Designing a minibinder for a helical surface of a PadR family regulator

The site on this alphaproteobacterial PadR family transcriptional regulator posed a problem of mixed chemistry. Its helices displayed methionine, leucine and isoleucine among charged side chains, so a binder had to cover nonpolar surface without stranding charges away from water.

Target sequence: METGGRGRRRVFDSGELRLVLLKLISDQPRHGYDLIRSIEELTGGEYSPSPGIVYPTLTLLQEMGHIREDDTGGGRKTFAITQDGAVFLAQNKTVVEALFERLAALGIERARTDRMPIRRAMGNLRTVLIHRLGREQVSAETLHQITAILDDAAQRIERL

Starting 72-residue minibinder: MDWEQLRRVIERVIRLVMRLIDRMEEEIDRAPISPEEKEELKRDIREVKEELREWRRDFRRIFRRKERRERQ

Backbone model:
Amino acid sequence: METGGRGRRRVFDSGELRLVLLKLISDQPRHGYDLIRSIEELTGGEYSPSPGIVYPTLTLLQEMGHIREDDTGGGRKTFAITQDGAVFLAQNKTVVEALFERLAALGIERARTDRMPIRRAMGNLRTVLIHRLGREQVSAETLHQITAILDDAAQRIERL
Amino acid sequence: MDWEQLRRVIERVIRLVMRLIDRMEEEIDRAPISPEEKEELKRDIREVKEELREWRRDFRRIFRRKERRERQ
């Protein structure tokens, strides 16, 4: 059951995830973990499907005859698209394009809302300064070095 | 003396970051996004501004303590 009311949206249903994985494998043969990483990268970290969802979906694609195991050695399975998979992908071209537009939009949305990195940077700086300056003894050399660092940062910020 | 210079630079950095955050808030007011999204982003901005004000208070307390110890 979906957790509506917490402000989270379901990203893809099982049929949609199937098409996303098939397209990624079509672009190049991949390990299952590479597929998870690829989706995470496309969305800037907003969405990362679990192995517990991805691997059963890959098994289904295999059973449907759309992908096959590629014997690349090393003990990890690499998946490659079959001719039937390529036909199926082409039959669903419009849906696939829309799905990848949604993935890219999540990545763009993440980049826009990540304008709060300044909050994290200021918080980290505050913590370090409080700890360093809160010690009972702080040398004059340390005070001068910290002052110079912050003064340089302020000058660089003002030039932006 | 040295503590006063550091205090002034820290205040300057905080002031500069406050100005940047004010500009971000203006951009949000004009952004073509829903009123609900605007309010959520503006709430985040208010929280950051309050955190920066707490920064000032924390450092003022530290500097007063250090200035007193130098005199003693």
């Amino acid at each position: 059951m979906e957790t509506g009311g917490r402000g989270r949206r379901r990203v893809f249903d099982s049929g949609e995830l199937r098409l996303v994985l098939l397209k990624l494998i079509s672009d190049q043969p991949r390990h299952g973990y590479d597929l998870i990483r690829s989706i995470e990268e496309l969305t800037g970290g907003e969405y990362s499907p679990s192995p517990g969802i991805v691997y059963p979906t890959l098994t289904l694609l295999q059973e449907m005859g759309h992908i096959r195991e590629d014997d690349t050695g090393g003990g990890r399975k690499t998946f490659a698209i079959t001719q039937d998979g390529a036909v199926f992908l082409a039959q669903n071209k419009t849906v696939v394009e829309a799905l990848f537009e949604r993935l890219a939009a999540l990545g763009i949305e993440r980049a826009r809302t990540d304008r709060m990195p300044i909050r994290r940077a200021m918080g980290n700086l505050r913590t370090v300064l409080i700890h360093r300056l809160g010690r009972e003894q702080v040398s004059a050399e340390t005070l001068h070095q910290i002052t110079a660092i912050l003064d340089d940062a302020a000058q660089r910020i003002e030039r932006l | 003396m040295d503590w006063e210079q550091l205090r002034r630079v820290i205040e300057r950095v905080i002031r500069l970051v406050m100005r940047l955050i004010d500009r971000m808030e203006e951009e949000i007011d004009r952004a073509p996004i829903s009123p609900e999204e605007k309010e959520e982003l503006k709430r985040d901005i208010r929280e950051v501004k309050e955190e920066l004000r707490e920064w000032r208070r924390d450092f003022r307390r530290i500097f007063r303590r250090k200035e007193r110890r130098e005199r003693q």

All structures and effects on binding described here came from computation rather than experiment. Each variant was made by editing the running best binder, and residues numbered above 100 belong to the target.

1. The D2->E, V17->M, L20->V, L52->F variant showed essentially unchanged predicted binding. In the binder's first helix, M17 kept M122 and exchanged I118 for I157, while V20 met I118. In the second helix, F52 lay against M122 as leucine had. E2 moved from H144 to L143, and the starting design was retained.

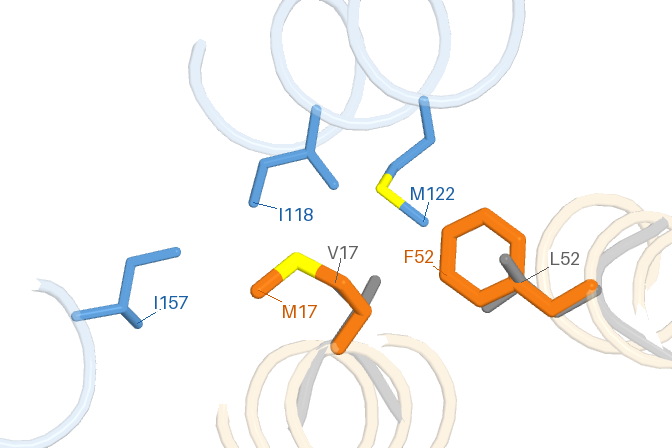
V17->M and L52->F near target I118, M122 and I157 (blue), with old side chains gray, new ones orange and the old binder superposed on the new pose. Each close-up shows one of several predicted models, with close polar atoms joined by dashes; the text goes by what most predictions agree on, which may be fewer bonds.

2. The V9->T, I28->N, E37->S, D44->A form was predicted to perform on a par with the running best. T9 preserved valine's packing against L150 and D151 and added a hydrogen bond to D151, which perhaps only repaid the cost of desolvating its hydroxyl. A44 settled against M116, while positions 28 and 37 remained outside the interface. No edit was kept.

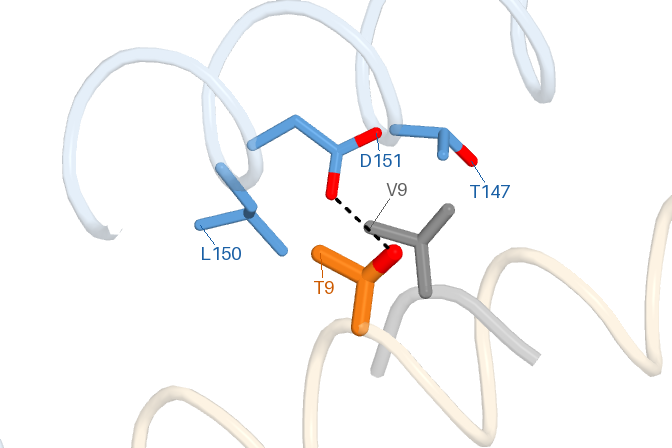
V9->T beside target T147, L150 and D151.

3. Given D2->L, the variant was expected to surpass the running best, and it was adopted. This loop residue gave up a hydrogen bond to H144 but still rested against it, now also reaching A140 and L143. A nonpolar side chain probably suited that hydrophobic patch better than a carboxylate.

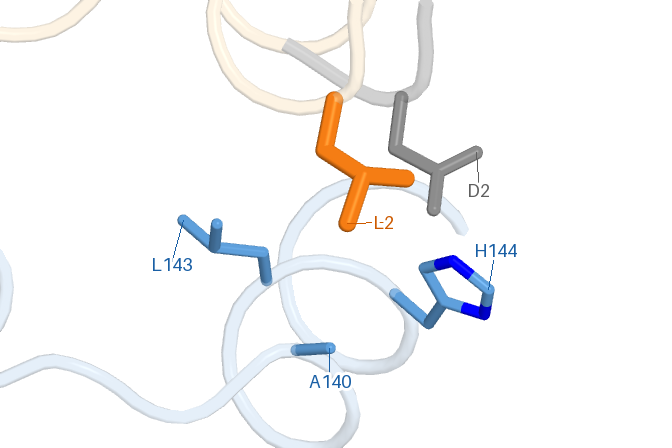
D2->L beside target A140, L143 and H144.

4. Once the binder acquired V48->A, W55->F and D58->E, the complex was predicted to be more stable. Along the second helix, A48 still met M116 and R119, and F55 held M122 and R126 while releasing L125. The longer E58 maintained the R126 salt bridge and reached I130. All three edits were carried forward, their contributions unresolved.

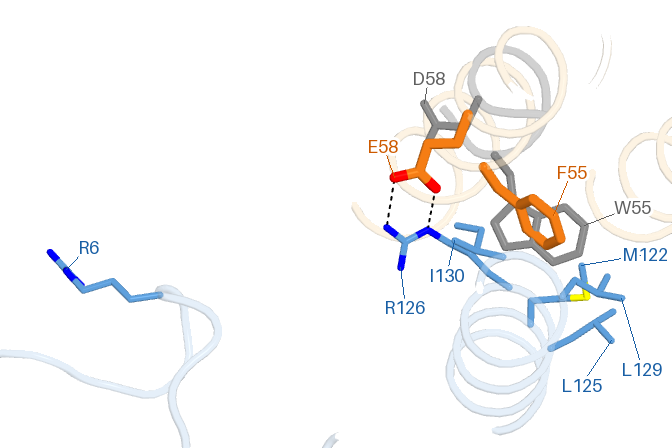
W55->F and D58->E near target M122, L125, R126, L129 and I130.

5. Incorporating V13->L and E54->D did not appreciably alter predicted affinity. Position 13 traded M122 for A154, apparently an even exchange of nonpolar contacts, and either acid at 54 only grazed R126. Both edits were dropped.

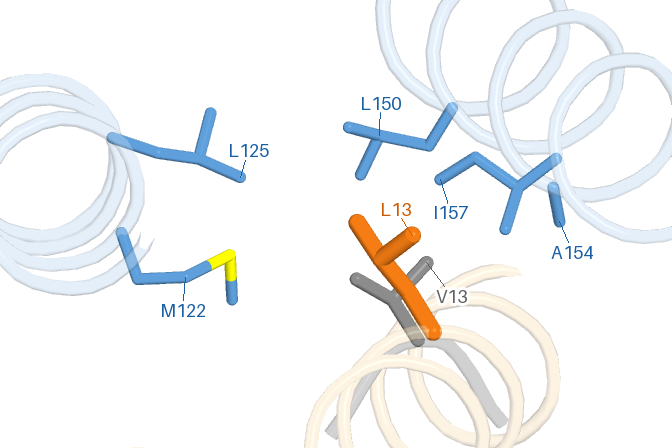
V13->L among target M122, L150 and A154.

6. In modelled binding, the L6->Y, L16->I variant underperformed the running best by a wide margin and was discarded. Y6 kept L133 but left T147 for L143 and I146, while I16 added I157. Elsewhere, binder V13 lost M122, and F59 lost L129 and I130. The bulky phenol may have shifted the binder, although the branched I16 could also have contributed.

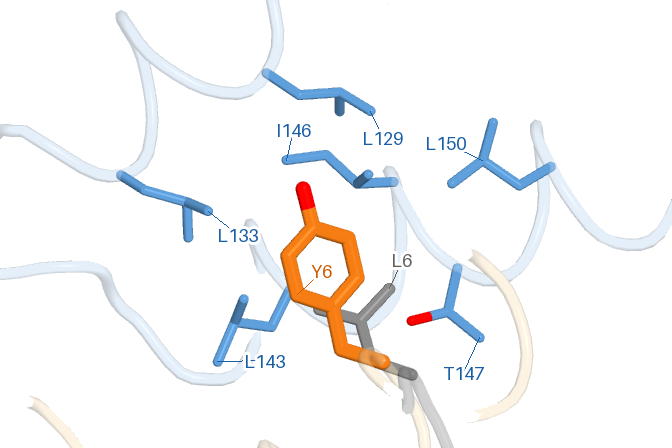
L6->Y among target L133, L143, I146 and T147.

7. The Q5->P, L6->V, V9->A, E51->D variant showed improved predicted binding and became the running best. V6 lay against I146 and formed a backbone hydrogen bond to T147, A9 retained L150 but not D151, and P5 stayed peripheral. D51 preserved the R119 salt bridge. Smaller side chains possibly let the helices seat more closely, since binder V13 gained L150 and F55 gained L129.

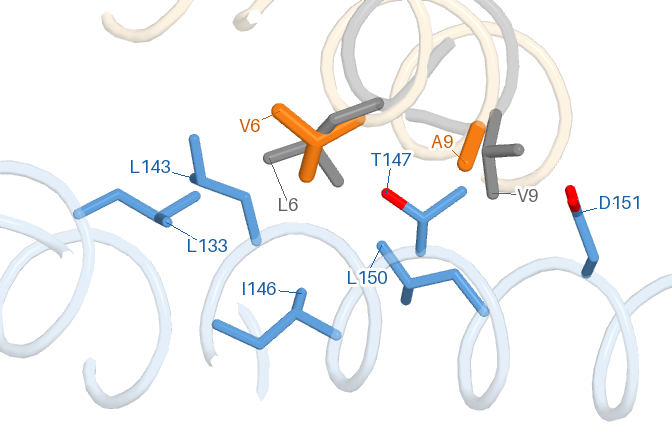
L6->V and V9->A near target I146, T147, L150 and D151.

8. Against the target, the V13->L, E36->R form was computed to perform about as well as the running best. L13 kept M122 this time and swapped L150 for A154, again suggesting no benefit from extra bulk. Position 36 made no lasting contact, and neither edit was retained.

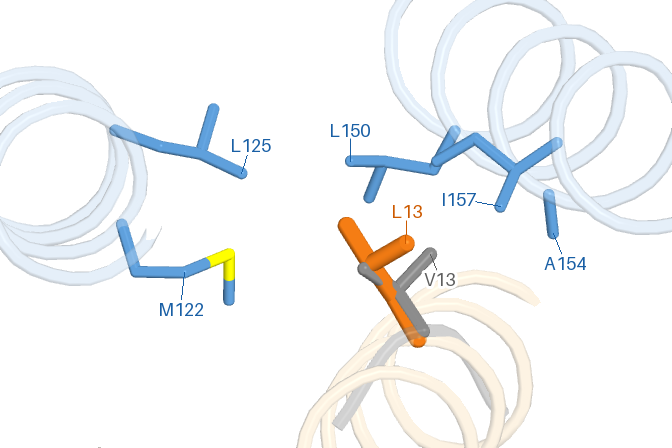
V13->L near target M122, L125, L150 and A154.

9. Given A48->V and F55->L, the variant was expected to fall short of the running best, and it was set aside. V48 had the same partners as alanine, but L55 kept only R126, losing M122 and L129. Leucine probably could not span the surface that the aromatic ring had covered.

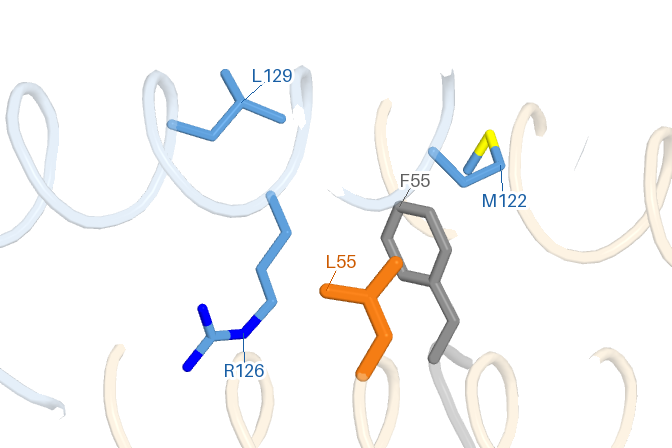
F55->L beside target M122, R126 and L129.

10. With I10->Y, I21->Y, R61->Q and K66->N, the modelled complex was about as stable as before, so the running best stood. Y10 held L129 but lost L150, Y21 moved from M116 to I118, and position 61 stayed clear. N66 forfeited a hydrogen bond to the R135 backbone. New packing elsewhere, including binder I62 against I130, may have compensated.

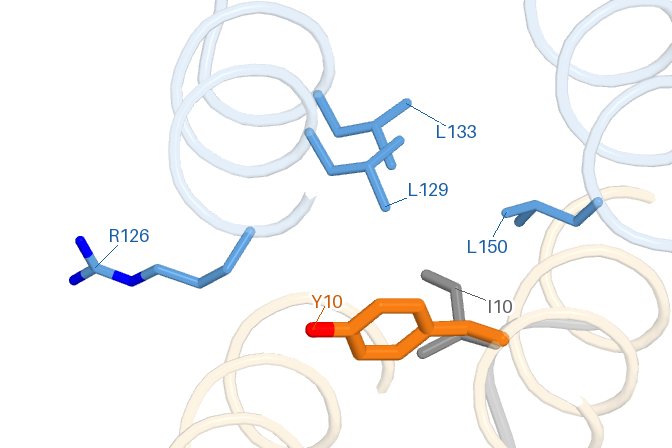
I10->Y among target R126, L129, L133 and L150.

11. Incorporating V6->L, L20->V and D44->E left predicted affinity much the same, and none was kept. L6 added L133 but lacked the backbone bond to T147, V20 still met I118, and E44 lost aspartate's salt bridge to R115. Position 6 thus appeared to accept either aliphatic residue.

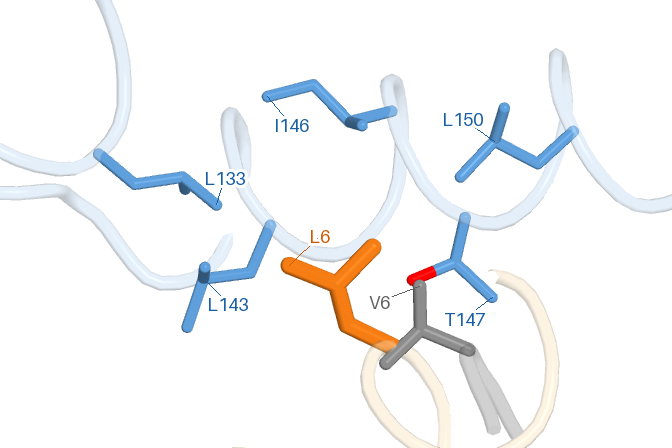
V6->L among target L133, I146 and T147.

12. The L16->A, E47->D variant outperformed the running best in computed binding and replaced it. A16 touched I157 instead of A154 and E158, and binder V13 picked up A154, possibly because the smaller neighbour allowed a closer approach. D47 kept the salt bridge to R119 but not that to R112. Neither edit was tested alone.

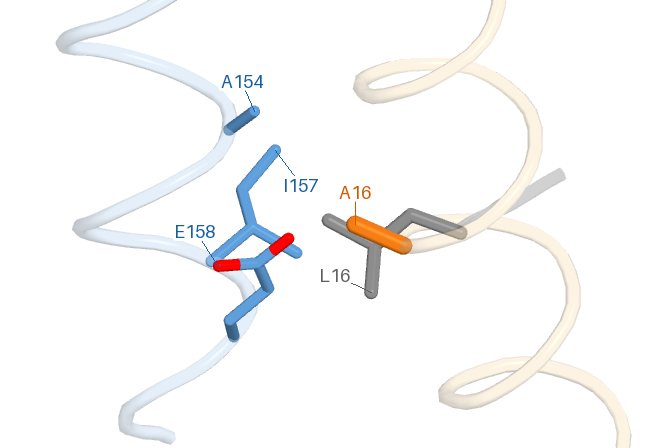
L16->A beside target A154, I157 and E158.

13. The L2->F, I10->D variant showed reduced predicted binding and was rejected. F2 covered A140 and L143 as leucine had, whereas D10 largely withdrew from L129 and L150. A carboxylate facing two leucines was the likelier liability, because burying an unpaired charge is costly.

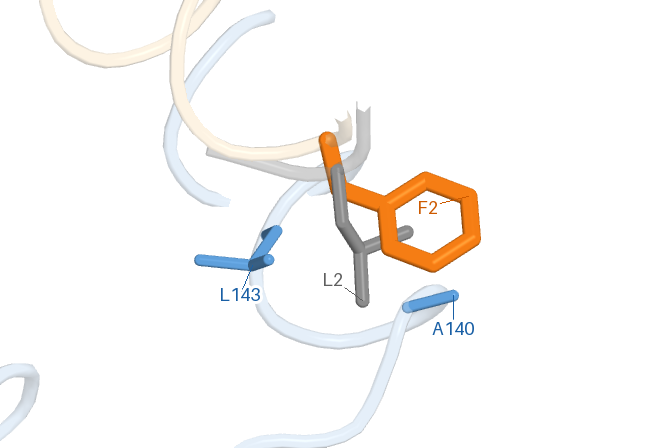
L2->F beside target A140 and L143, with the old binder superposed on the new pose.

14. The V6->A, D47->Q, F59->Y, K66->R form was predicted to perform worse than the running best and was not kept. R66 added a hydrogen bond to the E136 backbone, and position 6 remained marginal. However, neutral Q47 lost the R119 salt bridge, and Y59 left L129 and only brushed I130. These losses plausibly outweighed the new bond.

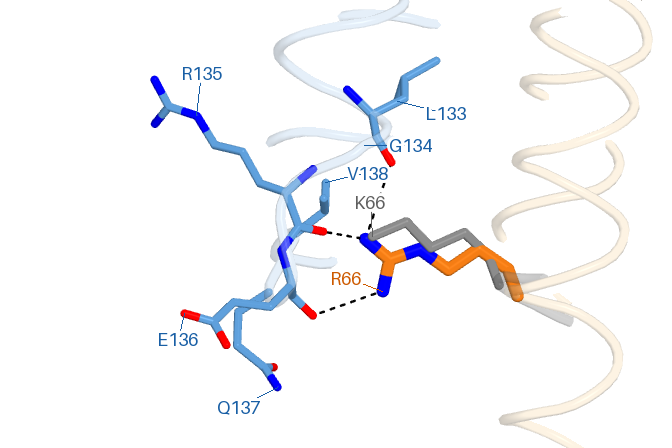
K66->R near target L133, R135 and E136, with the old binder superposed on the new pose.

15. Given D47->T, E58->D and F59->H, the variant was expected to trail the running best, which stayed in place. D58 still paired with R126, but T47 could not form a salt bridge with R119, and the more polar H59 lost L129 and I130. Positions 47 and 59 were again implicated together, so their effects could not be separated.

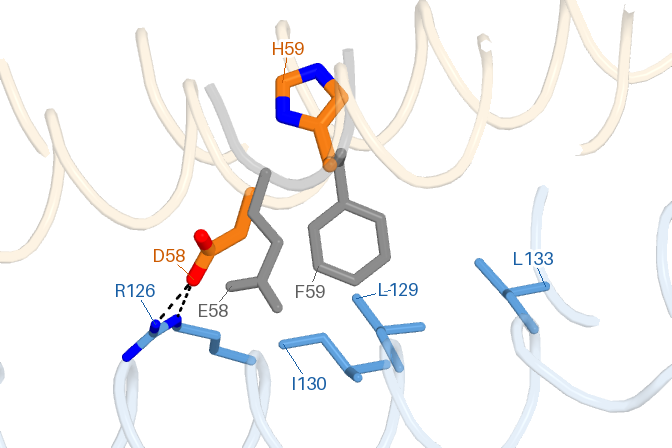
E58->D and F59->H near target R126, L129, I130 and L133.

16. With R12->K, V13->S, L20->M and L52->E, the complex was predicted to be far less stable, and the edits were discarded. The binder could not be placed reliably, so no new contacts could explain the result. Previously, R12 had paired with D151 and E158, V13 had covered L150 and A154, and L52 had met M122. Polar residues at 13 and 52 may have undermined that packing.

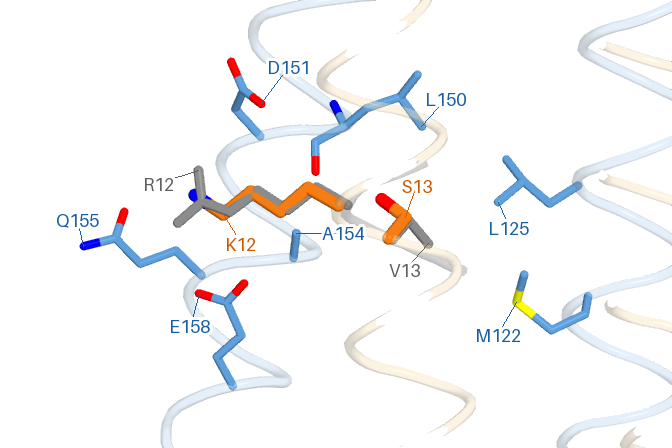
R12->K and V13->S near target L150, D151, A154 and E158, with the variant superposed on the earlier design's pose.

The overall best was variant 12, with a confidently modelled interface and far better predicted binding than the start. It carried D2->L, Q5->P, L6->V, V9->A, L16->A, E47->D, V48->A, E51->D, W55->F and D58->E.

Final sequence: MLWEPVRRAIERVIRAVMRLIDRMEEEIDRAPISPEEKEELKRDIRDAKEDLREFRREFRRIFRRKERRERQ

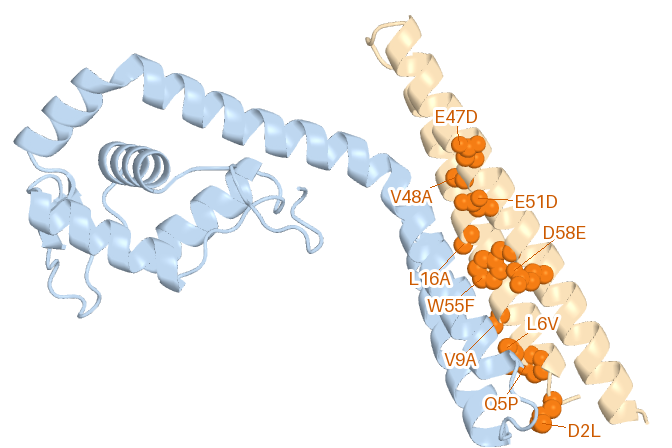
The final complex, with the target pale blue, the binder pale orange and side chains that differ from the start as orange spheres.

Overall, the predictions favored a nonpolar binding face bordered by complementary charges. Hydrophobic binder residues carried the packing: L2 and W3 around L143, I10 and V13 on L150, and V17 and L52 on M122. Phenylalanine appeared to suit positions 55 and 59, covering M122, L129 and I130 between them. At the borders, acids at 47 and 51 paired with R119, an acid at 58 with R126, and binder R12 with D151 and E158. Compact side chains at 6, 9, 16 and 48 accompanied gains, although only leucine at 2 was shown to help on its own. With the caution that they arose in combined edits, the choices the predictions disfavored were tyrosine at 6, leucine at 55, polar rings at 59, a neutral residue at 47, and charged or small polar residues at 10, 13 and 52.